# An antibody Fv at the surface of an Aeromicrobium DUF4192 protein

The starting design is an antibody Fv that sits across helices and an adjoining loop of a DUF4192 family protein from Aeromicrobium. All structures and binding outcomes here are computed predictions, and none comes from an assay.

Target sequence: MTSTDLPDVHTTADLERVWRHLIEPLGFGSRQIFAIMLDRDGRVHPSIVNVTDCPAAPDGQMLVNLARSLRSVLDEADPDGSIALLWARPTHAGTRASDIQWVRAITAVSAAHSLGAWPLHTADDSVLRVMSPDDLAA

Starting design: VH: EVQLVQSGAEVKKPGSSVKVSCKASGGTFSNSYISWVRQAPGQGLEWMGVIGARYGITNYAQKFQGRVTITADESTSTAYMELSSLRSEDTAVYYCARHGPSGSDFGSWGQGTLVTVSS VL: NFMLTQPHSVSESPGKTVTISCTRSSGNGDLTVVQWYQQRPGSAPTTVIYEDSKRPSGVPDRFSGSIDSSSNSASLTISGLKTEDEADYYCQSLDVSNYAYVFGGGTKLTVL

Backbone model:
Amino acid sequence: MTSTDLPDVHTTADLERVWRHLIEPLGFGSRQIFAIMLDRDGRVHPSIVNVTDCPAAPDGQMLVNLARSLRSVLDEADPDGSIALLWARPTHAGTRASDIQWVRAITAVSAAHSLGAWPLHTADDSVLRVMSPDDLAA
Amino acid sequence: EVQLVQSGAEVKKPGSSVKVSCKASGGTFSNSYISWVRQAPGQGLEWMGVIGARYGITNYAQKFQGRVTITADESTSTAYMELSSLRSEDTAVYYCARHGPSGSDFGSWGQGTLVTVSS
Amino acid sequence: NFMLTQPHSVSESPGKTVTISCTRSSGNGDLTVVQWYQQRPGSAPTTVIYEDSKRPSGVPDRFSGSIDSSSNSASLTISGLKTEDEADYYCQSLDVSNYAYVFGGGTKLTVL
């Protein structure tokens, strides 16, 4: 699958379709963050950023460093573009408290570095889905 | 450049609610994070919460959890902050701020909305 | 939760240099991603430093920012002070774990 096979992203549904193309089949060896860049027209950049072996709890310095690096990529490639992010981890059993902690922390650094207002997606070995406002409020 | 225009000053009674609007022009609203920050007379800046405009993901400062609701309307490029159960210590200037595309700061600020809570 | 501590006020003469400190005084994490805002009376704040040491377009290069990790503090330095620099200055940082933005208490700069 090349970058020219991916649909442009204008909605959350478009973004989820792109994530399914990039990430399926599901199955993860560690806690991970995936990031993709979208230009101002919603076109998907072919490179995927993947951070593997994330710790059990969010690491503030790691996340700040990641967000600064992603902001640099945007500033160089398309300052008006955006970054979409996905949190992945092994096993099943639905959303865990640690997933909510990670999603909140990733969202915080994304906001602090103006990466874009895309909702985070999550994936485990069974399910890829958007993290809803209700999930984050719980 | 991005401009944020807020609704006008309000005088409220204790126990009531206030809803302040923040209309954005310029830039892409859907990519925006909008924060609300208040400043009581003679006091410092106090962050209240943030919203990502595209999907409406919010987070609130613990002090305001349960009393503040931040919303965004993409069709009008407007964010809203509603504060309930008002007390006299909620008297403040309320600012909206867009997280800036030129950096990671609160790059654009609204003009502020004075909310006075008096009995 | 952590707090950011600033001096309540500082003063210095025109043409001189002033440094305003911002210290993270609670919690175990390092101070990162520090912004500085200038606020004149009756006006909204404006950014003078973002991401520790970067200046927005239009901010004079006599404004500079730094981080000192050994003291878990940030500094705003203003050289060649002008009377127009008289304002309140706020530092701000991010509490990643709590998804919260923390402001310092503010520093009133007087240019005598």
């Amino acid at each position: 699958m090349t970058s020219t096979d991916l649909p442009d992203v204008h909605t959350t549904a478009d973004l989820e379709r792109v994530w399914r193309h990039l990430i399926e089949p599901l199955g993860f060896g560690s806690r991970q963050i995936f990031a993709i860049m979208l230009d101002r027209d919603g076109r998907v950049h072919p490179s995927i950023v993947n951070v593997t072996d994330c710790p059990a709890a969010p690491d503030g310095q790691m996340l700040v460093n990641l967000a600064r690096s992603l902001r640099s990529v945007l500033d160089e490639a398309d300052p008006d573009g955006s970054i979409a992010l996905l949190w992945a981890r092994p096993t099943h059993a639905g959303t865990r408290a640690s997933d909510i902690q990670w999603v909140r922390a990733i969202t915080a650094v994304s906001a602090a570095h103006s990466l874009g207002a895309w909702p985070l997606h999550t994936a485990d070995d069974s399910v890829l889905r958007v993290m809803s406002p209700d999930d984050l409020a719980a | 450049e991005v401009q944020l225009v807020q609704s006008g000053a309000e005088v409220k009674k204790p126990g009531s609610s206030v809803k302040v609007s923040c209309k954005a022009s310029g830039g892409t609203f859907s990519n925006s994070y909008i924060s609300w920050v208040r400043q009581a007379p003679g006091q410092g800046l106090e962050w209240m919460g943030v919203i990502g405009a595209r999907y409406g993901i919010t987070n609130y400062a613990q002090k305001f959890q349960g009393r503040v609701t931040i919303t965004a309307d993409e069709s009008t490029s407007t964010a809203y902050m509603e504060l309930s159960s008002l007390r006299s210590e909620d008297t403040a200037v309320y600012y909206c701020a867009r997280h800036g595309p030129s950096g990671s700061d609160f790059g654009s600020w609204g003009q502020g909305t004075l909310v006075t809570v008096s009995s | 939760n952590f707090m950011l501590t600033q001096p309540h006020s500082v003063s210095e003469s025109p043409g001189k240099t002033v440094t305003i400190s911002c210290t993270r005084s609670s919690g175990n994490g390092d101070l990162t991603v520090v912004q500085w805002y200038q606020q004149r009376p009756g006006s909204a704040p404006t950014t003078v430093i973002y991401e520790d040491s970067k200046r927005p377009s239009g901010v004079p290069d006599r404004f500079s920012g730094s981080i000192d990790s050994s003291s878990n503090s940030a500094s705003l330095t203003i050289s060649g002070l002008k009377t127009e620099d008289e304002a309140d200055y706020y530092c701000q940082s991010l509490d990643v774990s709590n998804y919260a933005y923390v402001f310092g208490g503010g520093t009133k700069l007087t240019v005598l």

HC and LC mark the binder's heavy and light chains, and residues without either label belong to the target. Numbering runs sequentially along each chain and follows no antibody scheme.

The heavy chain covers the end of one target helix and the loop from Ser114 to Pro119, reaching out to Pro133 and Leu136. The light chain lies along that helix from Ala105 to His113, and meets a neighbouring helix at Gly60, Val64 and Arg68. Each mutant is built on and compared with the parent sequence, meaning the best design so far.

## The heavy-chain tyrosines and CDR-L3

The first mutant is HC Y33V. In CDR-H1, HC Tyr33 rests against target Ser110, Ala111, Gly116 and Ala117, and hydrogen-bonds to Ser110 and the Gly116 backbone. The complex with this mutant is predicted to be far weaker than with the parent sequence. No reliable pose emerges, but valine is probably too short to span helix and loop, and it has no hydroxyl.

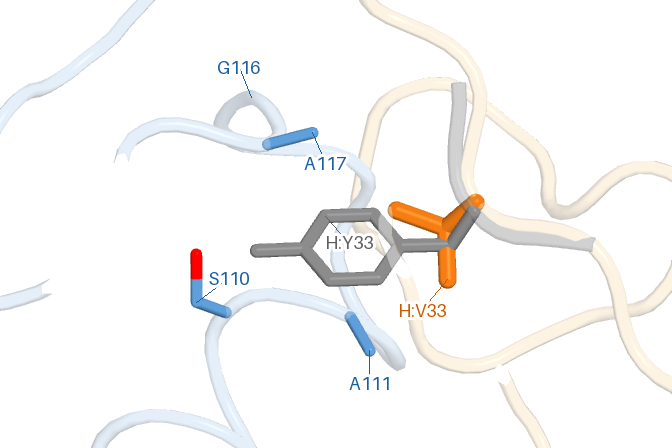
HC Y33V laid onto the parent pose, with the old side chain gray, the new one orange, and target Ser110, Ala111, Gly116 and Ala117 blue. Each close-up shows one of several predicted models, with close polar atoms joined by dashes; the text follows the consensus of the predictions, so the two can differ.

HC Y33E + Y55F changes the same tyrosine along with HC Tyr55, which lies against target Pro119 and Pro133 from CDR-H2. With both replacements, predicted affinity drops steeply. The model cannot place the binder with confidence. Glutamate may put an unpaired charge where the ring sat, though its effect cannot be separated from that of HC Y55F.

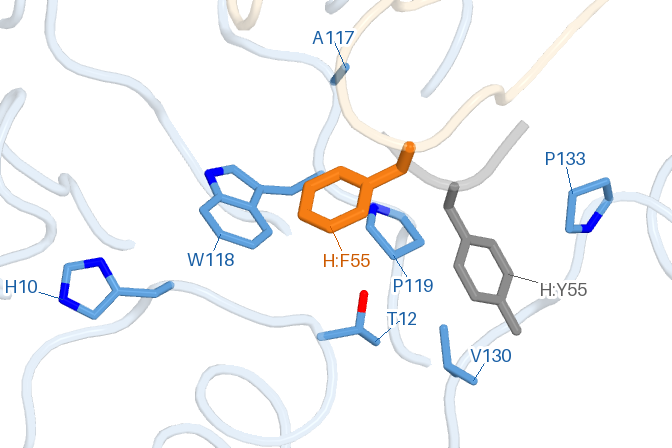
HC Y55F with target Thr12, Trp118, Pro119 and Pro133.

LC L94M replaces a CDR-L3 leucine that nestles against target Ala108 and Val109. The computed binding outlook is strongly negative, and the pose is uncertain. Methionine is also hydrophobic, so the loss suggests that this helix face needs leucine's compact, branched shape.

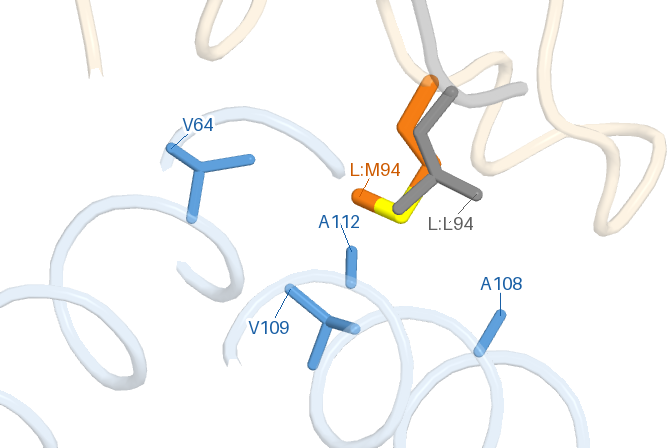
LC L94M with target Val64, Ala108, Val109 and Ala112.

HC Y33R puts a long, positive side chain in place of the ring that bridges target Ser110 and Gly116. Given this replacement, the binder is expected to bind far worse. No dependable structure results. Since both valine and arginine fare badly, neither a small hydrophobe nor a long hydrogen-bond donor seems able to stand in for tyrosine.

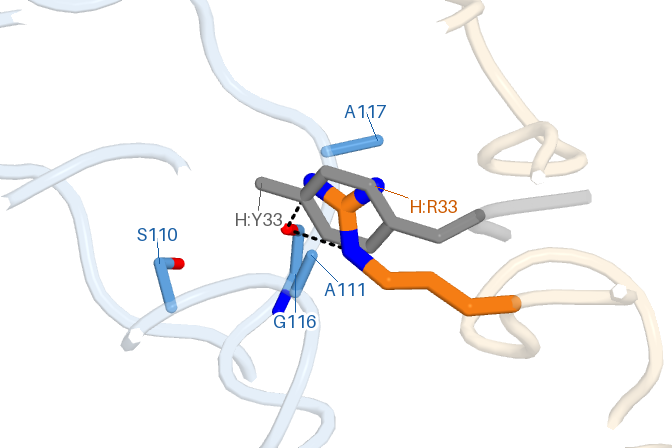
HC Y33R with target Ser110, Ala111, Gly116 and Ala117.

## The light-chain loops along the helices

LC D30S removes a negative charge from CDR-L1, where LC Asp30 only grazes target Gln61. The modelled complex is tighter than that of the parent sequence, and this mutant becomes the parent. LC Ser30 makes no lasting target contact and LC Val33 loses its contact with His113, so the contacts do not explain the gain.

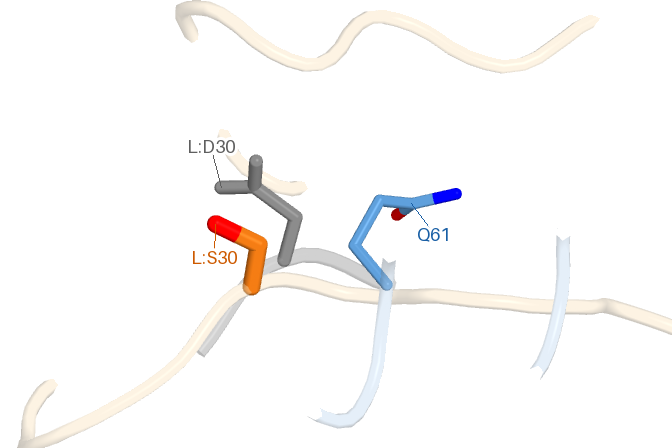
LC D30S beside target Gln61.

LC D52L + Y101R alters CDR-L2 and CDR-L3. LC Asp52 forms a salt bridge with target Arg68, while LC Tyr101, in this parent, only brushes Ala108, Ala111 and Ala112. Where the pair is introduced, computed affinity falls sharply and no clear pose remains. Leucine cannot keep the salt bridge, and arginine would find no countercharge among the alanines. Either could be responsible.

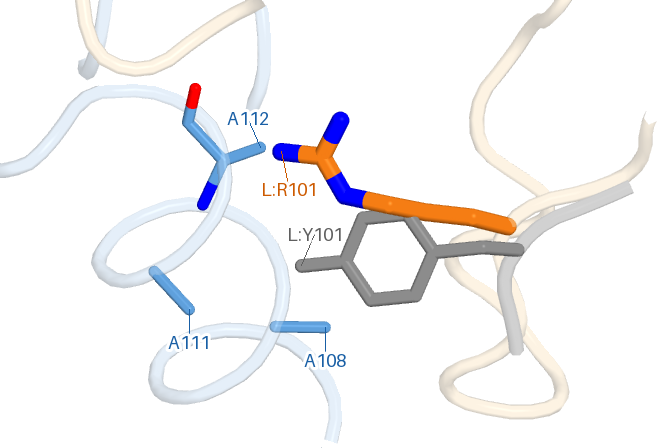
LC Y101R with target Ala108, Ala111 and Ala112.

## The heavy chain around Gly116 and Ala117

HC Y33I + H99I exchanges two rings for isoleucines. HC Tyr33 contacts target Ala111, Gly116 and Ala117 and bonds to the Gly116 backbone, while HC His99 in CDR-H3 touches Ala111 and bonds to its backbone. The predicted outlook for binding is very poor. The binder's position is unresolved, but isoleucine side chains can supply neither hydrogen bond, which plausibly contributes.

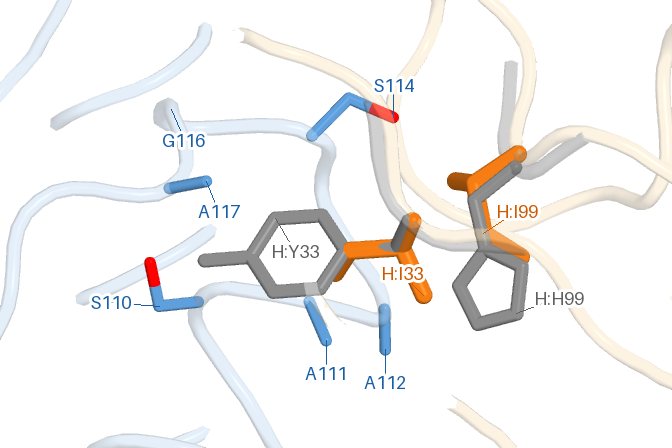
HC Y33I + H99I laid onto the parent pose, near target Ser110, Ala111, Gly116 and Ala117.

HC N31R lengthens a CDR-H1 residue that makes glancing contact with target Asp80, Gly116 and Ala117. If the binder carries this arginine, it is predicted to bind much worse. There is no trustworthy pose to inspect. Despite the nearby acid, the site may lack the room or geometry for a salt bridge.

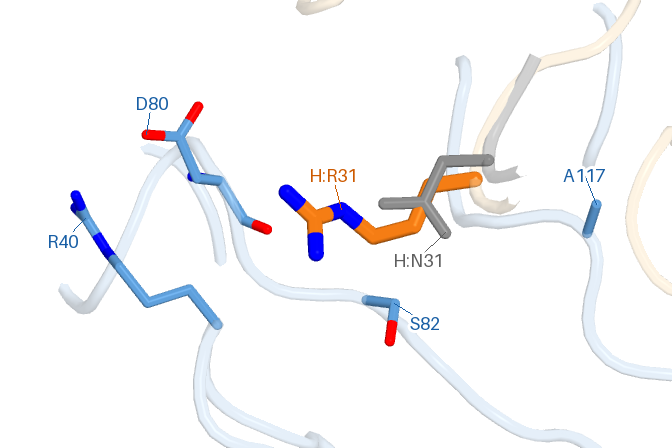
HC N31R with target Arg40, Asp80, Ser82 and Ala117.

HC A53D changes a CDR-H2 alanine just within reach of target Ala117. The complex is predicted to be far looser than the parent's, with no settled arrangement. A carboxylate here probably crowds the loop or sheds water without gaining a partner.

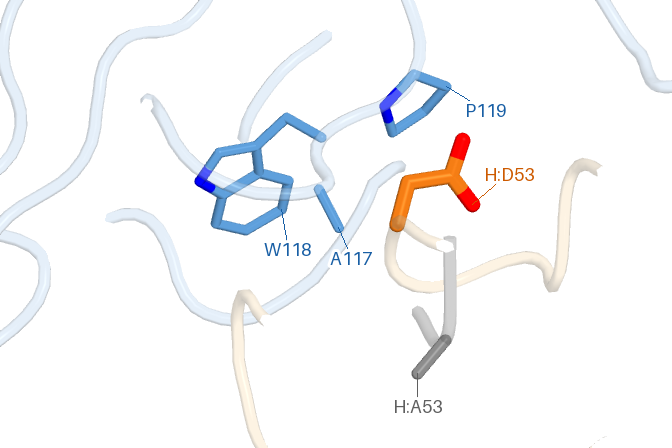
HC A53D laid onto the parent pose, beside target Ala117, Trp118 and Pro119.

## CDR-L3 and the alanine-rich helix

LC Y101F removes the hydroxyl from the ring that skims target Ala108, Ala111 and Ala112. With this replacement, predicted affinity climbs greatly, and it joins LC D30S in the parent sequence. LC Phe101 and LC Leu94 both settle onto Ala112. Farther away, HC Asn31 bonds to the Asp80 backbone and HC Tyr55 reaches Thr12. A wholly nonpolar ring likely fits the alanine methyl groups better, letting the Fv seat more closely.

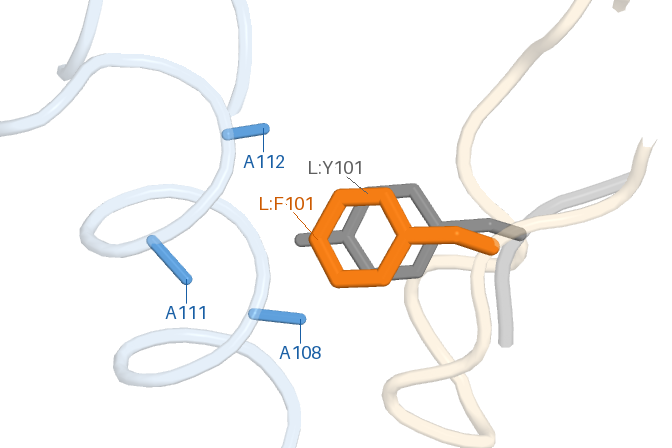
LC Y101F with target Ala108, Ala111 and Ala112.

LC Y99H + F101Y restores that hydroxyl beside target Ala112 and replaces LC Tyr99, which covers Thr107, Ala108 and Ala111. The modelled binding outlook is strongly unfavorable. LC His99 shifts to Arg104 and Ala105. LC Tyr101 touches Ala112 and bonds to its backbone, but LC Leu94 loses hold of that alanine. Undoing the previous replacement could account for the loss, so the histidine's own effect is unclear.

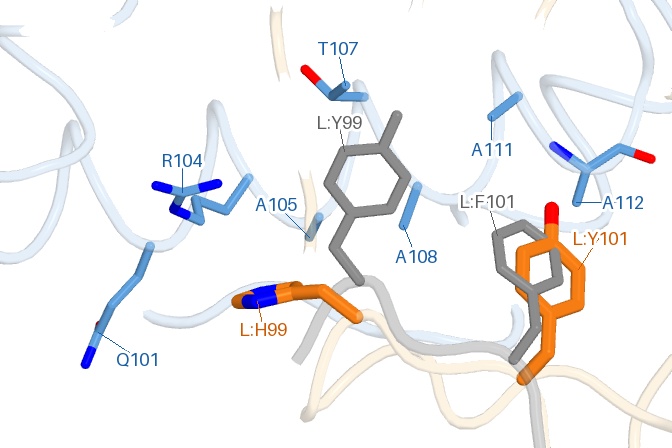
LC Y99H + F101Y with target Arg104, Ala105, Thr107, Ala108, Ala111 and Ala112.

In LC E51Y + L94R, the outgoing glutamate lightly contacts target Arg68, Arg71 and His113, and the leucine sits on Ala108, Val109 and Ala112. Given both replacements, the binder is expected to bind much more weakly. It adopts a different pose, with LC Tyr51 against Gly29 and LC Arg94 bonded to the backbone of Ile23 and Glu24. A charge facing the nonpolar helix may dislodge it, though losing the glutamate could also matter.

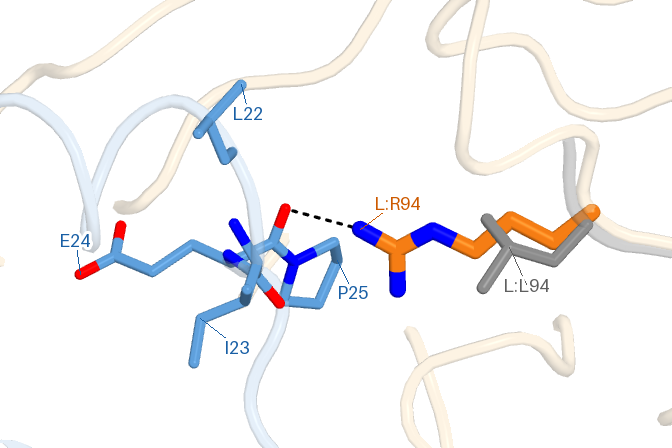
LC L94R with the parent binder laid onto the new pose, near target Leu22, Ile23, Glu24 and Pro25.

LC Y99W enlarges the ring lying over target Thr107, Ala108 and Ala111. The computed complex is about as tight as before, so the parent sequence stays. LC Trp99 keeps Ala108 and extends to Pro58, Gly60, Leu63, Ala105 and Val109. The heavy chain gains hydrogen bonds to Arg104 and Ala117 but loses its Asp80 bond and Thr12 contact, and LC Val33 leaves Val64. Gains and losses appear to cancel.

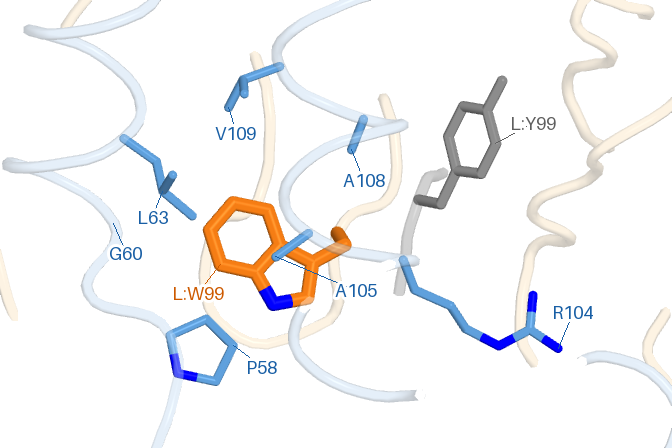
LC Y99W with target Pro58, Gly60, Leu63, Ala105, Ala108 and Val109.

## The flanks at Pro119 and Arg68

HC Y55F + LC V33I alters both flanks. HC Tyr55 contacts target Thr12, Pro119, Val130 and Pro133, while LC Val33 meets Val64 and His113 in this parent. Where both are replaced, predicted affinity declines. HC Phe55 lies against Thr12, Trp118 and Pro119, HC Ile57 trades Pro133 and Leu136 for Pro119, and LC Ile33 merely grazes Arg68 and His113. Looser packing on either flank could be the cause.

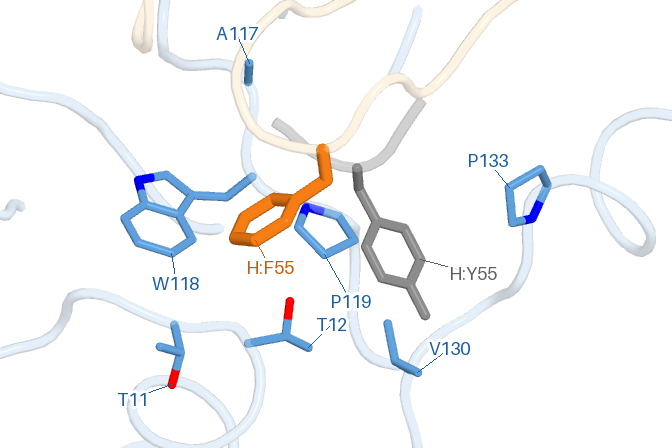
HC Y55F with target Thr12, Trp118, Pro119, Val130 and Pro133.

LC T32V + V33N swaps the polar and nonpolar character of adjacent CDR-L1 positions. LC Thr32 scarcely reaches target Gln61 and Val64, and LC Val33 rests on Val64 and His113. The predicted binding outlook is positive, and both replacements enter the parent sequence. LC Val32 now presses against Gln61 and Val64, while LC Asn33 keeps Val64 and hydrogen-bonds to Arg68. HC Asn31 adds a bond to the Gly81 backbone, and HC Tyr33 moves its bond from the backbone of Gly116 to that of Ala117. The pair seems to match a helix that is nonpolar at Val64 and charged a turn later, although neither replacement is tested alone.

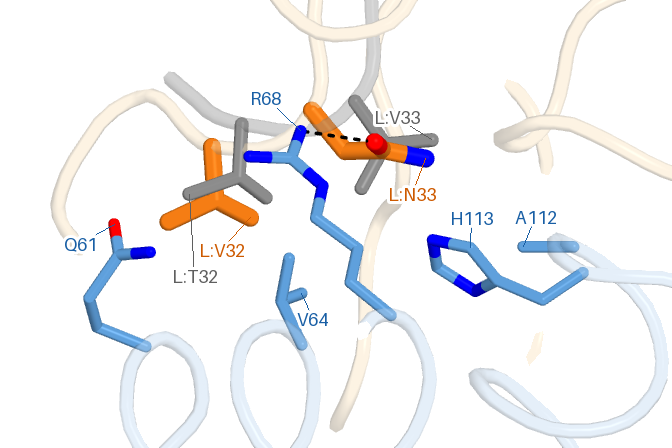
LC T32V + V33N with target Gln61, Val64, Arg68 and His113.

HC Y55F + S104L changes the tyrosine on target Thr12 and Pro119, plus a CDR-H3 serine that sits against Ala112 and bonds to it backbone to backbone. With these replacements, the binder is predicted to bind far worse. HC Phe55 slides toward Val130, Ser132 and Pro133, HC Leu104 only brushes Ser114, and HC Asn31 loses its bonds to Asp80 and Gly81. Leucine may be too bulky for the close backbone approach, but the missing tyrosine hydroxyl may share the blame.

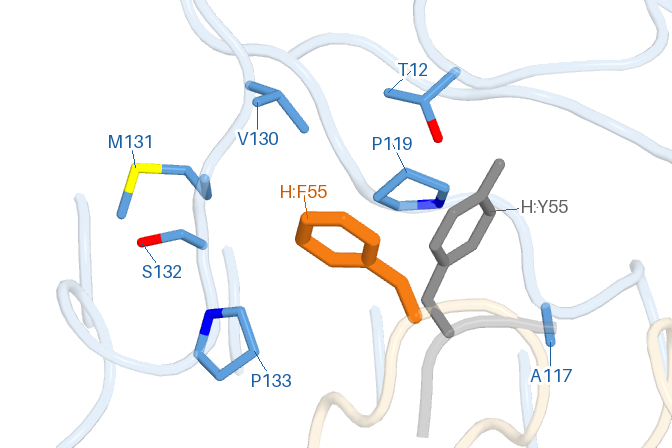
HC Y55F with target Thr12, Pro119, Val130, Ser132 and Pro133.

LC D52N + V96I neutralizes the aspartate paired with target Arg68 and enlarges a valine touching Gly60, Ala105 and Val109. The modelled complex is roughly as tight as that of the parent sequence, which is retained. LC Ile96 keeps the same neighbours, LC Asn52 has no stable contact, and LC Leu94 leaves Ala112. The salt bridge may be dispensable because LC Glu51 also pairs with Arg68 in the parent, or the isoleucine may offset its loss.

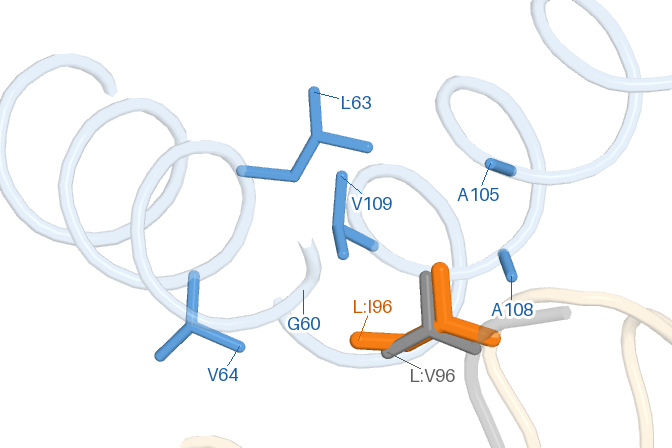
LC V96I with target Gly60, Leu63, Ala105 and Val109.

## The whole interface

The best design of the series carries LC D30S + T32V + V33N + Y101F and an unchanged heavy chain. It is predicted to bind far better than the starting design, with a confidently modelled interface.

Final design: VH: EVQLVQSGAEVKKPGSSVKVSCKASGGTFSNSYISWVRQAPGQGLEWMGVIGARYGITNYAQKFQGRVTITADESTSTAYMELSSLRSEDTAVYYCARHGPSGSDFGSWGQGTLVTVSS VL: NFMLTQPHSVSESPGKTVTISCTRSSGNGSLVNVQWYQQRPGSAPTTVIYEDSKRPSGVPDRFSGSIDSSSNSASLTISGLKTEDEADYYCQSLDVSNYAFVFGGGTKLTVL

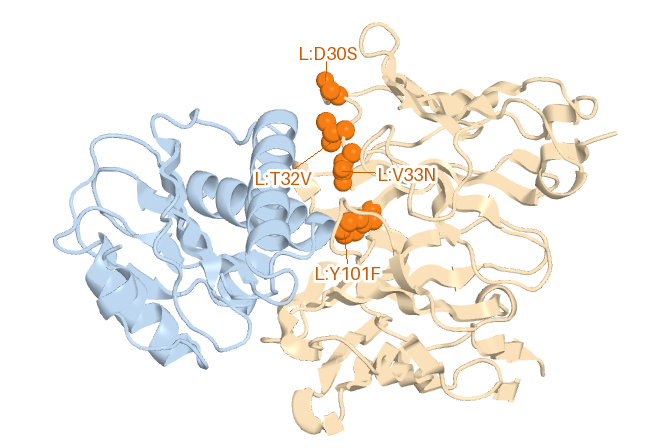
The final complex, with the target pale blue, the binder pale orange, and side chains that differ from the start as orange spheres.

On the target helix bearing Ala108, Val109 and Ala112, the predictions favor well-fitted nonpolar side chains: phenylalanine over tyrosine at LC 101, and leucine over methionine at LC 94. LC 99 accepts tyrosine or tryptophan, and LC 96 appears to take valine or isoleucine. Along the neighbouring helix, they favor LC Val32 and LC Asn33 together over Val64, an acidic partner for Arg68, and serine over aspartate at LC 30.

Around the loop from Ser114 to Pro119, the predictions favor keeping HC Tyr33, which combines ring packing with hydrogen bonding to the target backbone, and the compact, neutral HC Asn31 and HC Ala53. HC Tyr55, HC His99 and HC Ser104 also look worth keeping, though that evidence comes only from paired replacements. The main thing to avoid is new charge against this loop or the alanine-rich helix, since every mutant that introduces it is predicted to bind far worse.